Mutating a minibinder against a DUF4406 domain-containing protein

Our target was a DUF4406 domain-containing protein from Flavobacterium: MNKTIYIAGKVTGLPAEPTALKFKEAQDELEAKGFDVINPIELINNPKEDWDVAMNKCLEALEYCDAIFMLPCYTDSKGAMIEHRTATKLGIQIYYELETII

We started from this minibinder: SRLRLNAADVKEFLEFLAELGLGIISADAVANDDGSITVTYTLENGETVERTFPSDTSFVEIVSLALEDIHFSRKKR

Backbone model:
């Protein structure tokens, strides 16, 4: 049974296509390492969804992940900061560099 | 995995939402004698919300409901 890793990072206020590529590249690397991945851009497949509704859906998914991977500059994202603090309170493993995930 | 809910962690998280500018001005949480937690927060529109959660309420449920309250307060203007 594969472990599941959530990818967190800044989405709101950034150009959609370059941002989706960054998440997809991280997802591809994690999947190549044998993990299942929750990619919030794919999970929230509605660019017009209200931020709070999208955030709640993401937090529900994160609650059941084995770990979270923080993309660079996550401190510039309110959503990613909420996910980081939630992972801390839930005891979910937090990673900052793909190389450290084995 | 779910950790045991406590009022200090809930209060700290709601204050963190306020620090992020998410529409909460202030928050408090108190543990009741029966193990439930009563949460009170003031939203930036001036409304005060009070909610009591049973002791088996998940941390994520409390956070999610606070985000919903913020959402509705911003839409009402």
């Amino acid at each position: 049974m594969n472990k599941t890793i959530y990818i967190a990072g800044k989405v709101t206020g950034l150009p959609a296509e370059p941002t989706a590529l960054k998440f997809k590249e991280a997802q591809d690397e994690l999947e190549a390492k044998g993990f299942d991945v929750i990619n919030p851009i794919e999970l929230i497949n509605n660019p017009k969804e209200d931020w709070d509704v999208a955030m709640n859906k993401c937090l529900e998914a994160l609650e059941y992940c084995d770990a979270i991977f923080m993309l660079p500059c996550y401190t510039d994202s309110k959503g990613a900061m909420i996910e980081h603090r939630t992972a801390t309170k839930l005891g979910i493993q937090i990673y900052y560099e793909l190389e450290t995930i084995i | 995995s779910r950790l045991r809910l406590n009022a200090a962690d809930v209060k700290e998280f709601l204050e963190f939402l306020a620090e992020l500018g998410l529409g909460i001005i202030s928050a408090d949480a108190v543990a009741n004698d029966d193990g439930s937690i009563t949460v009170t927060y003031t939203l930036e529109n001036g409304e005060t919300v009070e909610r009591t959660f049973p002791s088996d309420t998940s941390f994520v449920e409390i956070v999610s409901l606070a985000l919903e309250d913020i959402h509705f307060s911003r839409k009402k203007r």

All the structures and binding effects that follow came from computation rather than measurement.

In the first round, following E to D at position 12, F to L at 59 and E to R at 68, the complex showed improved predicted binding. On the binder's first helix, E12 had formed a salt bridge with target K89, and the shorter D12 paired with both K89 and R85. On the second helix, the new leucine still lay against target K89, while position 68 only grazed the target. Binder S58 also gained a hydrogen bond to target E63. The added charge pairing may have helped, but we couldn't separate the mutations. All three were carried forward.

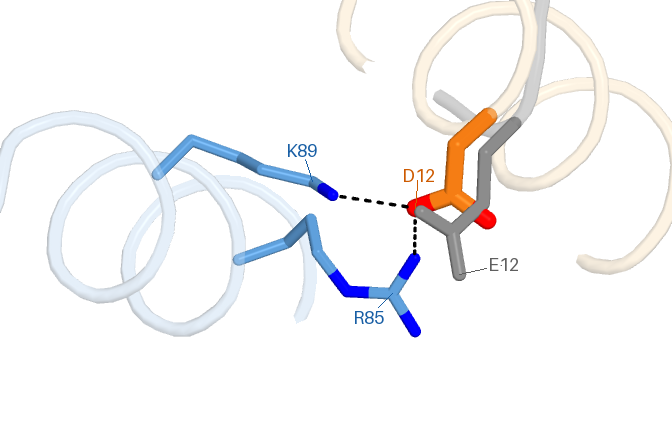
E to D at position 12, with the old side chain gray, the new one orange and target R85 and K89 blue. Throughout, dashed lines are the polar contacts of just the one model drawn; the discussion ignores those that don't recur across predictions.

The next variant, with L to V at position 22, V to P at 60 and H to I at 71, was predicted to bind far less avidly than the best design so far. Binder L22, in a loop, had nestled against target W51, K78 and I82, whereas valine hardly reached K78. Isoleucine lost the histidine's hydrogen bond to target D52. Proline kept the contacts at position 60 and added target L90, though it can strain a helix. We kept none of these.

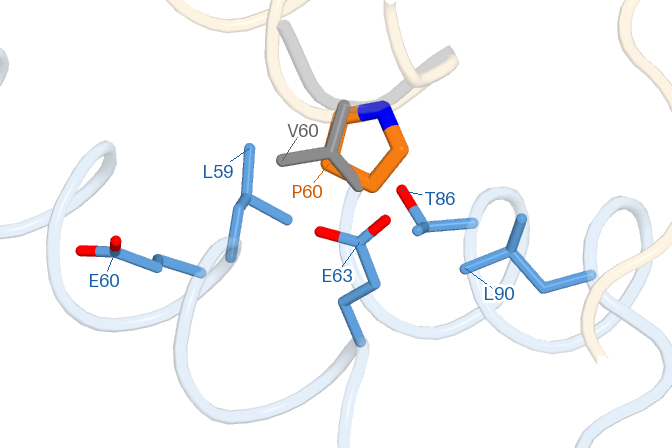
V to P at position 60, with target L59, E63 and L90.

What F to I at position 13 did, basically, was boost predicted binding. The phenylalanine, on the first helix, had touched target I82, R85 and T86, and isoleucine retained only R85. So the contacts didn't explain the gain, though perhaps the ring had been a crowded fit. Isoleucine stayed.

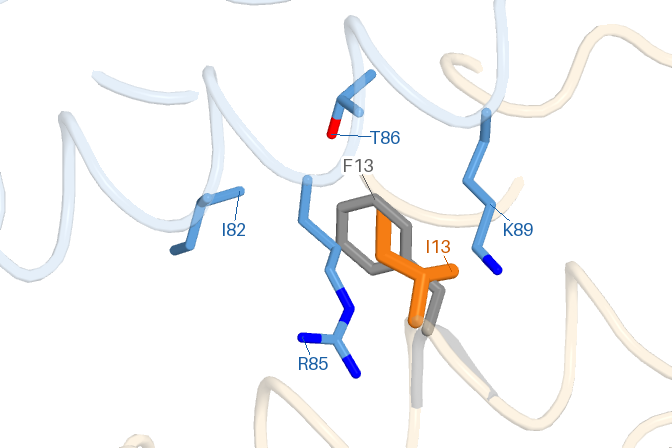
F to I at position 13, with target I82, R85, T86 and K89.

Relative to the best design so far, I to H at position 13 weakened the modelled association. Histidine still leaned on target R85 and even added a hydrogen bond to T86. With both rings now faring worse than isoleucine, we could infer that this spot preferred a compact aliphatic side chain, and isoleucine remained.

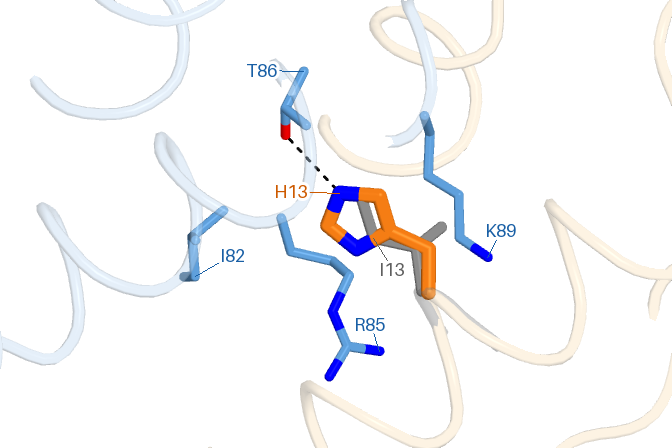
I to H at position 13, with target I82, R85, T86 and K89.

In round five, the predicted outcome of R to L at position 2, F to A at 16 and V to A at 60 was a large loss of binding. Leucine gave up the arginine's hydrogen bond to the backbone of target E63. Binder A16 no longer reached target M81, nor binder A60 target E63. Elsewhere, binder L20 came away from target I82, and binder S64 lost its backbone hydrogen bond to target N56. Trimming so much at once probably loosened the fit, and the set was dropped.

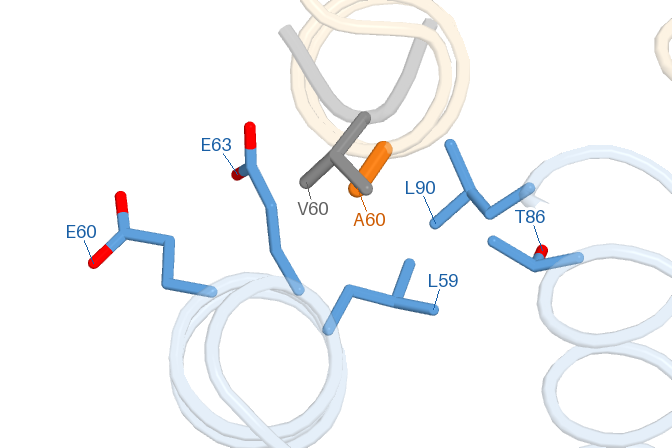
V to A at position 60, with target L59, E60 and E63.

Basically, F to D at position 16, V to Y at 60 and L to R at 67 pushed predicted binding neither up nor down. The binder did shift, though. Its D16 formed a salt bridge with target R85, its Y60 lay against target N56, K57 and E60, and its R67 left target M55 and N56 to pair with D50 and D52. Meanwhile, binder D12 and I13 lost their hold on target R85, and binder L17 left target I82. Gains and losses seemed to cancel, so we stayed with the earlier design.

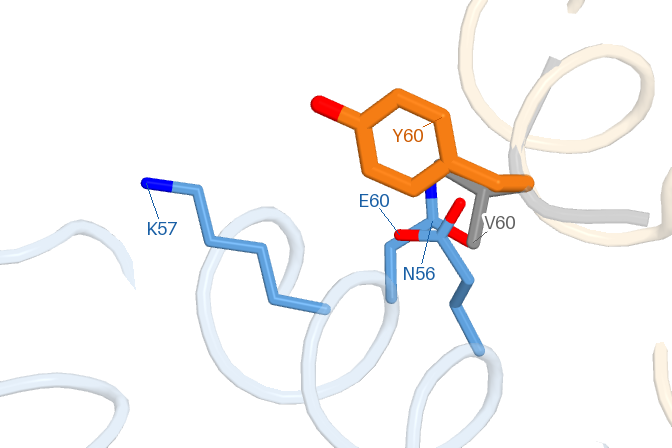
V to Y at position 60, with the old binder laid onto the new pose beside target N56, K57 and E60.

Following L to A at position 5, H to N at 71 and S to N at 73, the complex showed better computed binding. Positions 5 and 73 made no lasting contact before or after. Binder H71, late in the second helix, had rested against target D50 and D52, and asparagine now hydrogen-bonded to D52, a natural pairing of amide and carboxylate. Binder R2 also settled against target Y64 and hydrogen-bonded to it. Either change could have contributed, and all three mutations were carried forward.

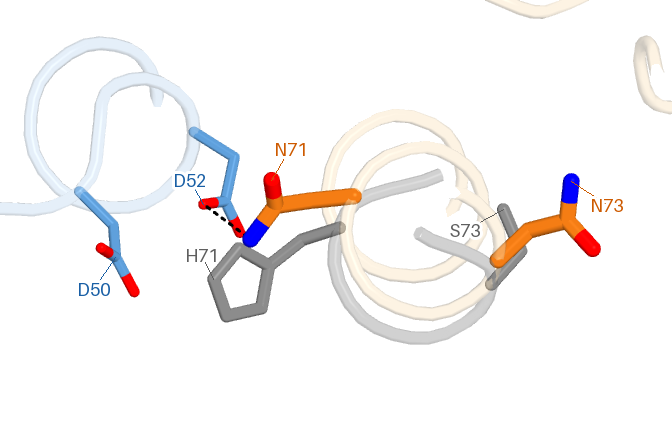
H to N at position 71 and S to N at 73, with target D50 and D52.

The variant with F to Y at position 16, R to D at 68 and K to L at 75 was expected to bind less avidly than the best design so far. Tyrosine added contact with target I82, and aspartate hydrogen-bonded to target N56. But leucine couldn't keep the lysine's salt bridge with target D50, and binder N71 lost its hydrogen bond to target D52, although binder R74 picked up that acid. Removing positive charge beside an acidic patch was a plausible cost. We set these aside.

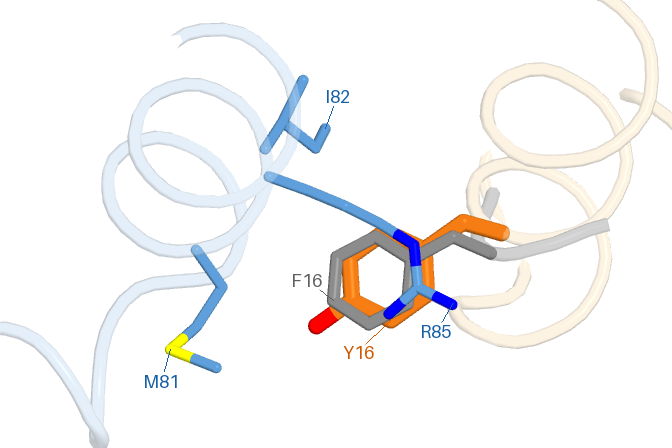
F to Y at position 16, with target M81, I82 and R85.

What D to E at position 12, F to Y at 16 and R to D at 68 did was reduce predicted binding. Positions 12 and 16 kept their partners. Binder D68 again hydrogen-bonded to target N56, but sat close to the like charge of target D52, and binder R2 lost its links to target E63 and Y64. Repulsion may have played a part, though this round and the previous one also shared the tyrosine. Nothing was kept.

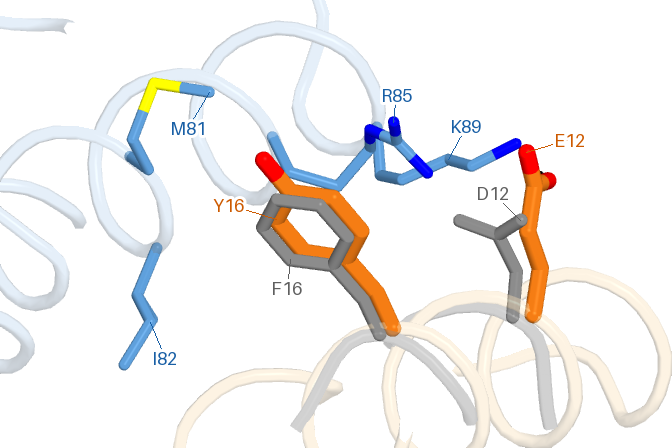
D to E at position 12 and F to Y at 16, with target M81, I82, R85 and K89.

Relative to the best design so far, L to M at position 20, V to A at 60 and L to E at 67 greatly weakened the predicted association. The binder couldn't be placed reliably, so we had no new contacts to read. Before, binder L20 had covered target K78 and I82, binder V60 target L59 and E63, and binder L67 target M55. Putting a charge against that methionine might have been costly, but that was only a guess. The variant was discarded.

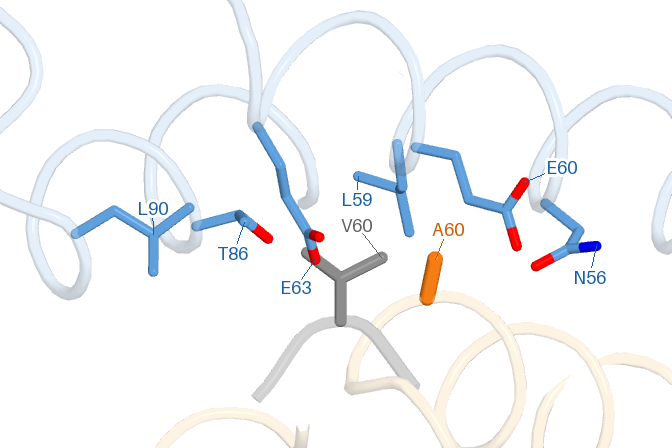
V to A at position 60, with target N56, L59, E63 and L90.

In round eleven, the computed outcome of L to Y at position 3, D to E at 9 and V to H at 60 was a loss of engagement. Tyrosine reached target E63 as well as L90, and histidine added hydrogen bonds to E63. Yet binder R2 and S58 both lost their bonds to that same glutamate, suggesting that the newcomers had displaced existing partners. Binder E9 also touched target K89 without the salt bridge that aspartate had made. These were dropped too.

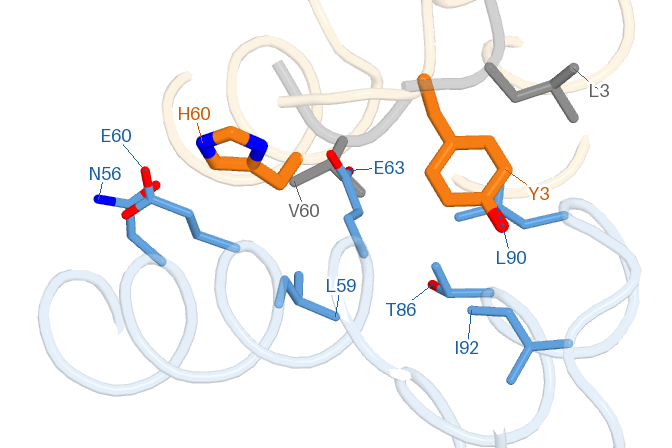
V to H at position 60 and L to Y at 3, with target L59, E60, E63 and L90.

Together, F to V at position 16, L to Q at 59 and S to T at 64 pushed predicted binding sharply downward. No trustworthy arrangement of the complex emerged. Previously, binder F16 had lain across target M81 and R85, binder L59 had met target K89 and L90, and binder S64 had hydrogen-bonded to target N56. Lost hydrophobic surface could have mattered, as could putting beta-branched residues into helices. We kept the earlier design.

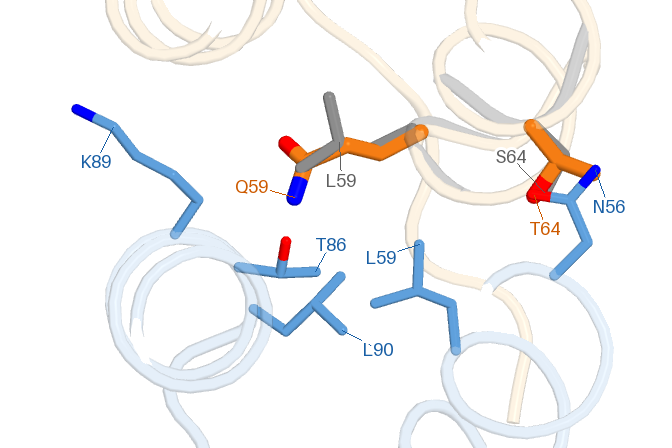
S to T at position 64 and L to Q at 59, with the variant laid onto the earlier design's pose beside target N56, K89 and L90.

Following D to E at position 12, L to F at 20 and R to H at 68, the complex showed severely impaired predicted binding. Glutamate held on to target K89 but lost R85. Phenylalanine stayed with target K78 but lost the leucine's contact with I82, which binder F16 now touched. Histidine made no lasting contact where arginine had brushed the target. A poorer fit along the first helix seemed a reasonable reading, and the set was rejected.

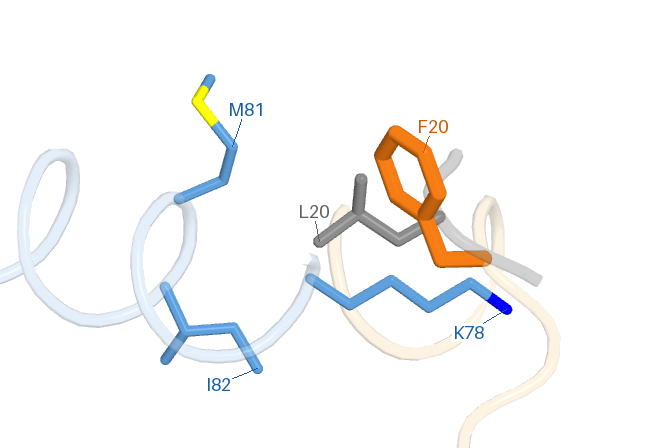
L to F at position 20, with target K78, M81 and I82.

The variant with L to R at position 3, V to N at 60 and S to Q at 64 was predicted to bind less tightly than the best design so far. Arginine only skimmed target L90, where leucine had sat snugly. The new amides hydrogen-bonded to target L59, E63 and N56, but binder S58 lost its bond to target E63. Polar groups pay to shed water, and these bonds may not have covered that cost. None was retained.

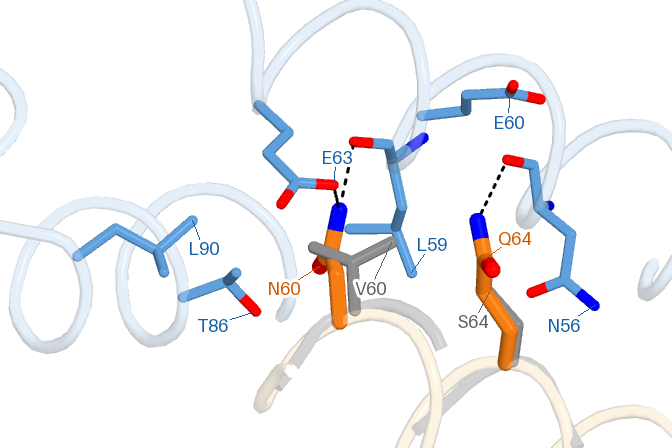
V to N at position 60 and S to Q at 64, with target N56, L59 and E63.

What R to V at position 2, L to M at 20 and K to R at 75 did, basically, was lower modelled binding. Positions 20 and 75 preserved their contacts. Valine still touched target E63 and Y64, but couldn't supply the arginine's salt bridge or hydrogen bond. That made position 2 the likeliest explanation, although it wasn't tested alone. We left these behind.

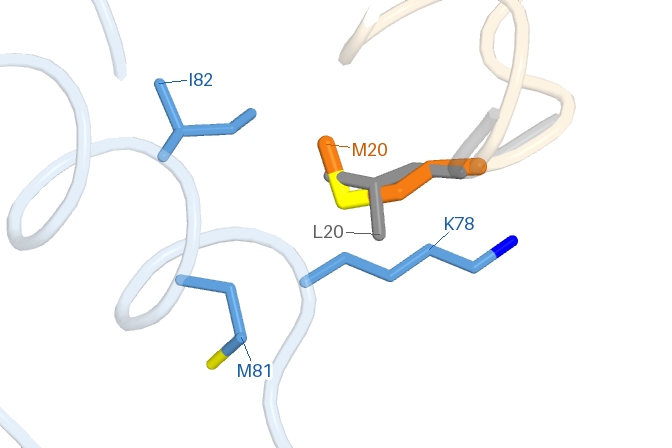
L to M at position 20, with target K78, M81 and I82.

Relative to the best design so far, L to H at position 3 did not appreciably alter the predicted association. In this loop, histidine stayed against target L90, hydrogen-bonded to its backbone and also touched target E63, while binder R2 lost its salt bridge to that glutamate. It looked like an even trade, and leucine stayed.

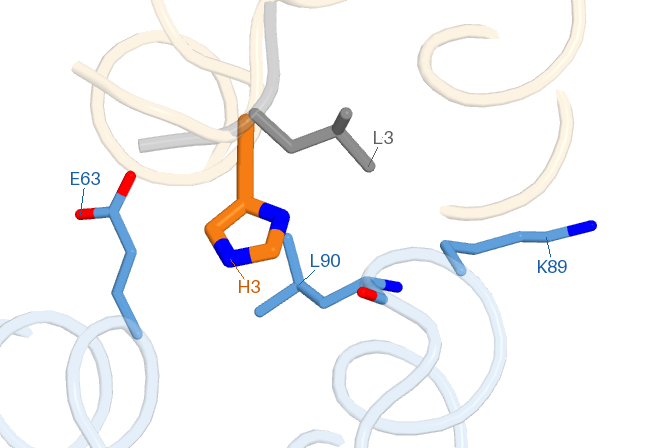
L to H at position 3, with target E63, K89 and L90.

The predicted outcome of D to E at position 12, V to S at 60 and K to L at 75 was a loss of binding. Glutamate kept the salt bridges to target R85 and K89, and serine added a hydrogen bond to target E63. However, binder R2 traded its bonds to target E63 and Y64 for one to the backbone of C65, and position 75 lost its salt bridge with target D50. Those losses probably outweighed the gains, and the mutations weren't kept.

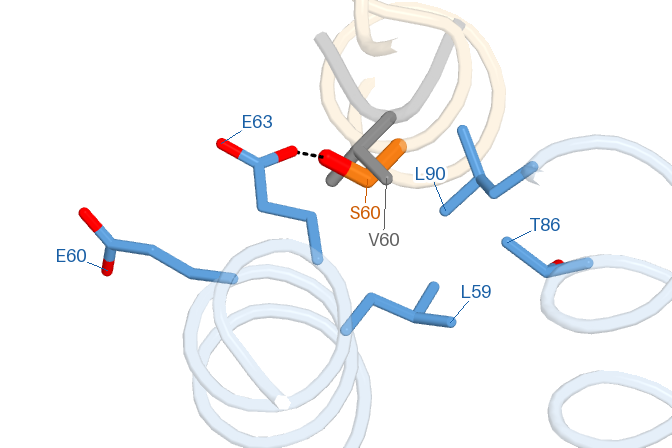
V to S at position 60, with target L59, E60 and E63.

So the best design overall came from round seven, and it was predicted to bind far better than the start. It carried E to D at position 12, F to L at 59, E to R at 68, F to I at 13, L to A at 5, H to N at 71 and S to N at 73.

Here was its sequence: SRLRANAADVKDILEFLAELGLGIISADAVANDDGSITVTYTLENGETVERTFPSDTSLVEIVSLALRDINFNRKKR

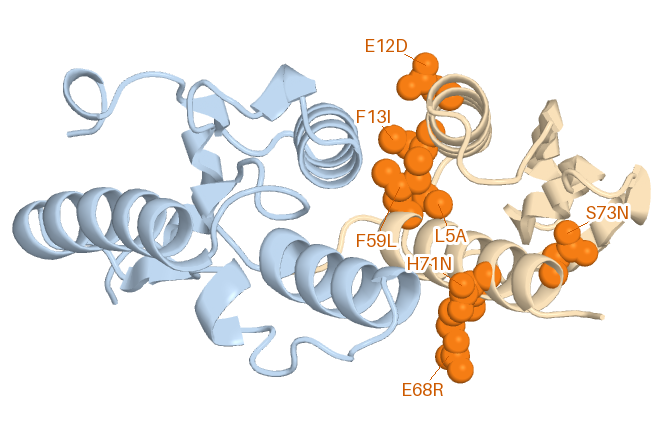
The whole final complex, with the target pale blue, the binder pale orange and the side chains that differ from the start as orange spheres.

What, then, did this target want? Across the middle of the interface, the predictions favored hydrophobic binder residues: F16, L17, L20 and L22 over target W51, K78, M81 and I82, and binder L3, L59, V60 and L67 against target L90, L59 and M55. The cleanest lesson was at binder position 13, where isoleucine beat both phenylalanine and histidine in single mutations.

Around that core, the predictions favored complementary polar groups. The binder's aspartates at 9 and 12 faced the basic patch of target K89 and R85, and its arginine at 2 held target E63 and Y64. Its serines at 58 and 64 bonded to target E63 and N56, while its asparagine at 71 and lysine at 75 met target D52 and D50.

The predictions generally went against shrinking the binder's hydrophobic side chains, removing its positive charge at 2 or 75, or placing an acid at 68. No variant that replaced binder V60 came out ahead. Those warnings rested on grouped mutations, so each was tentative, but time and again a new hydrogen bond wasn't enough to improve predicted binding when established contacts were lost along the way.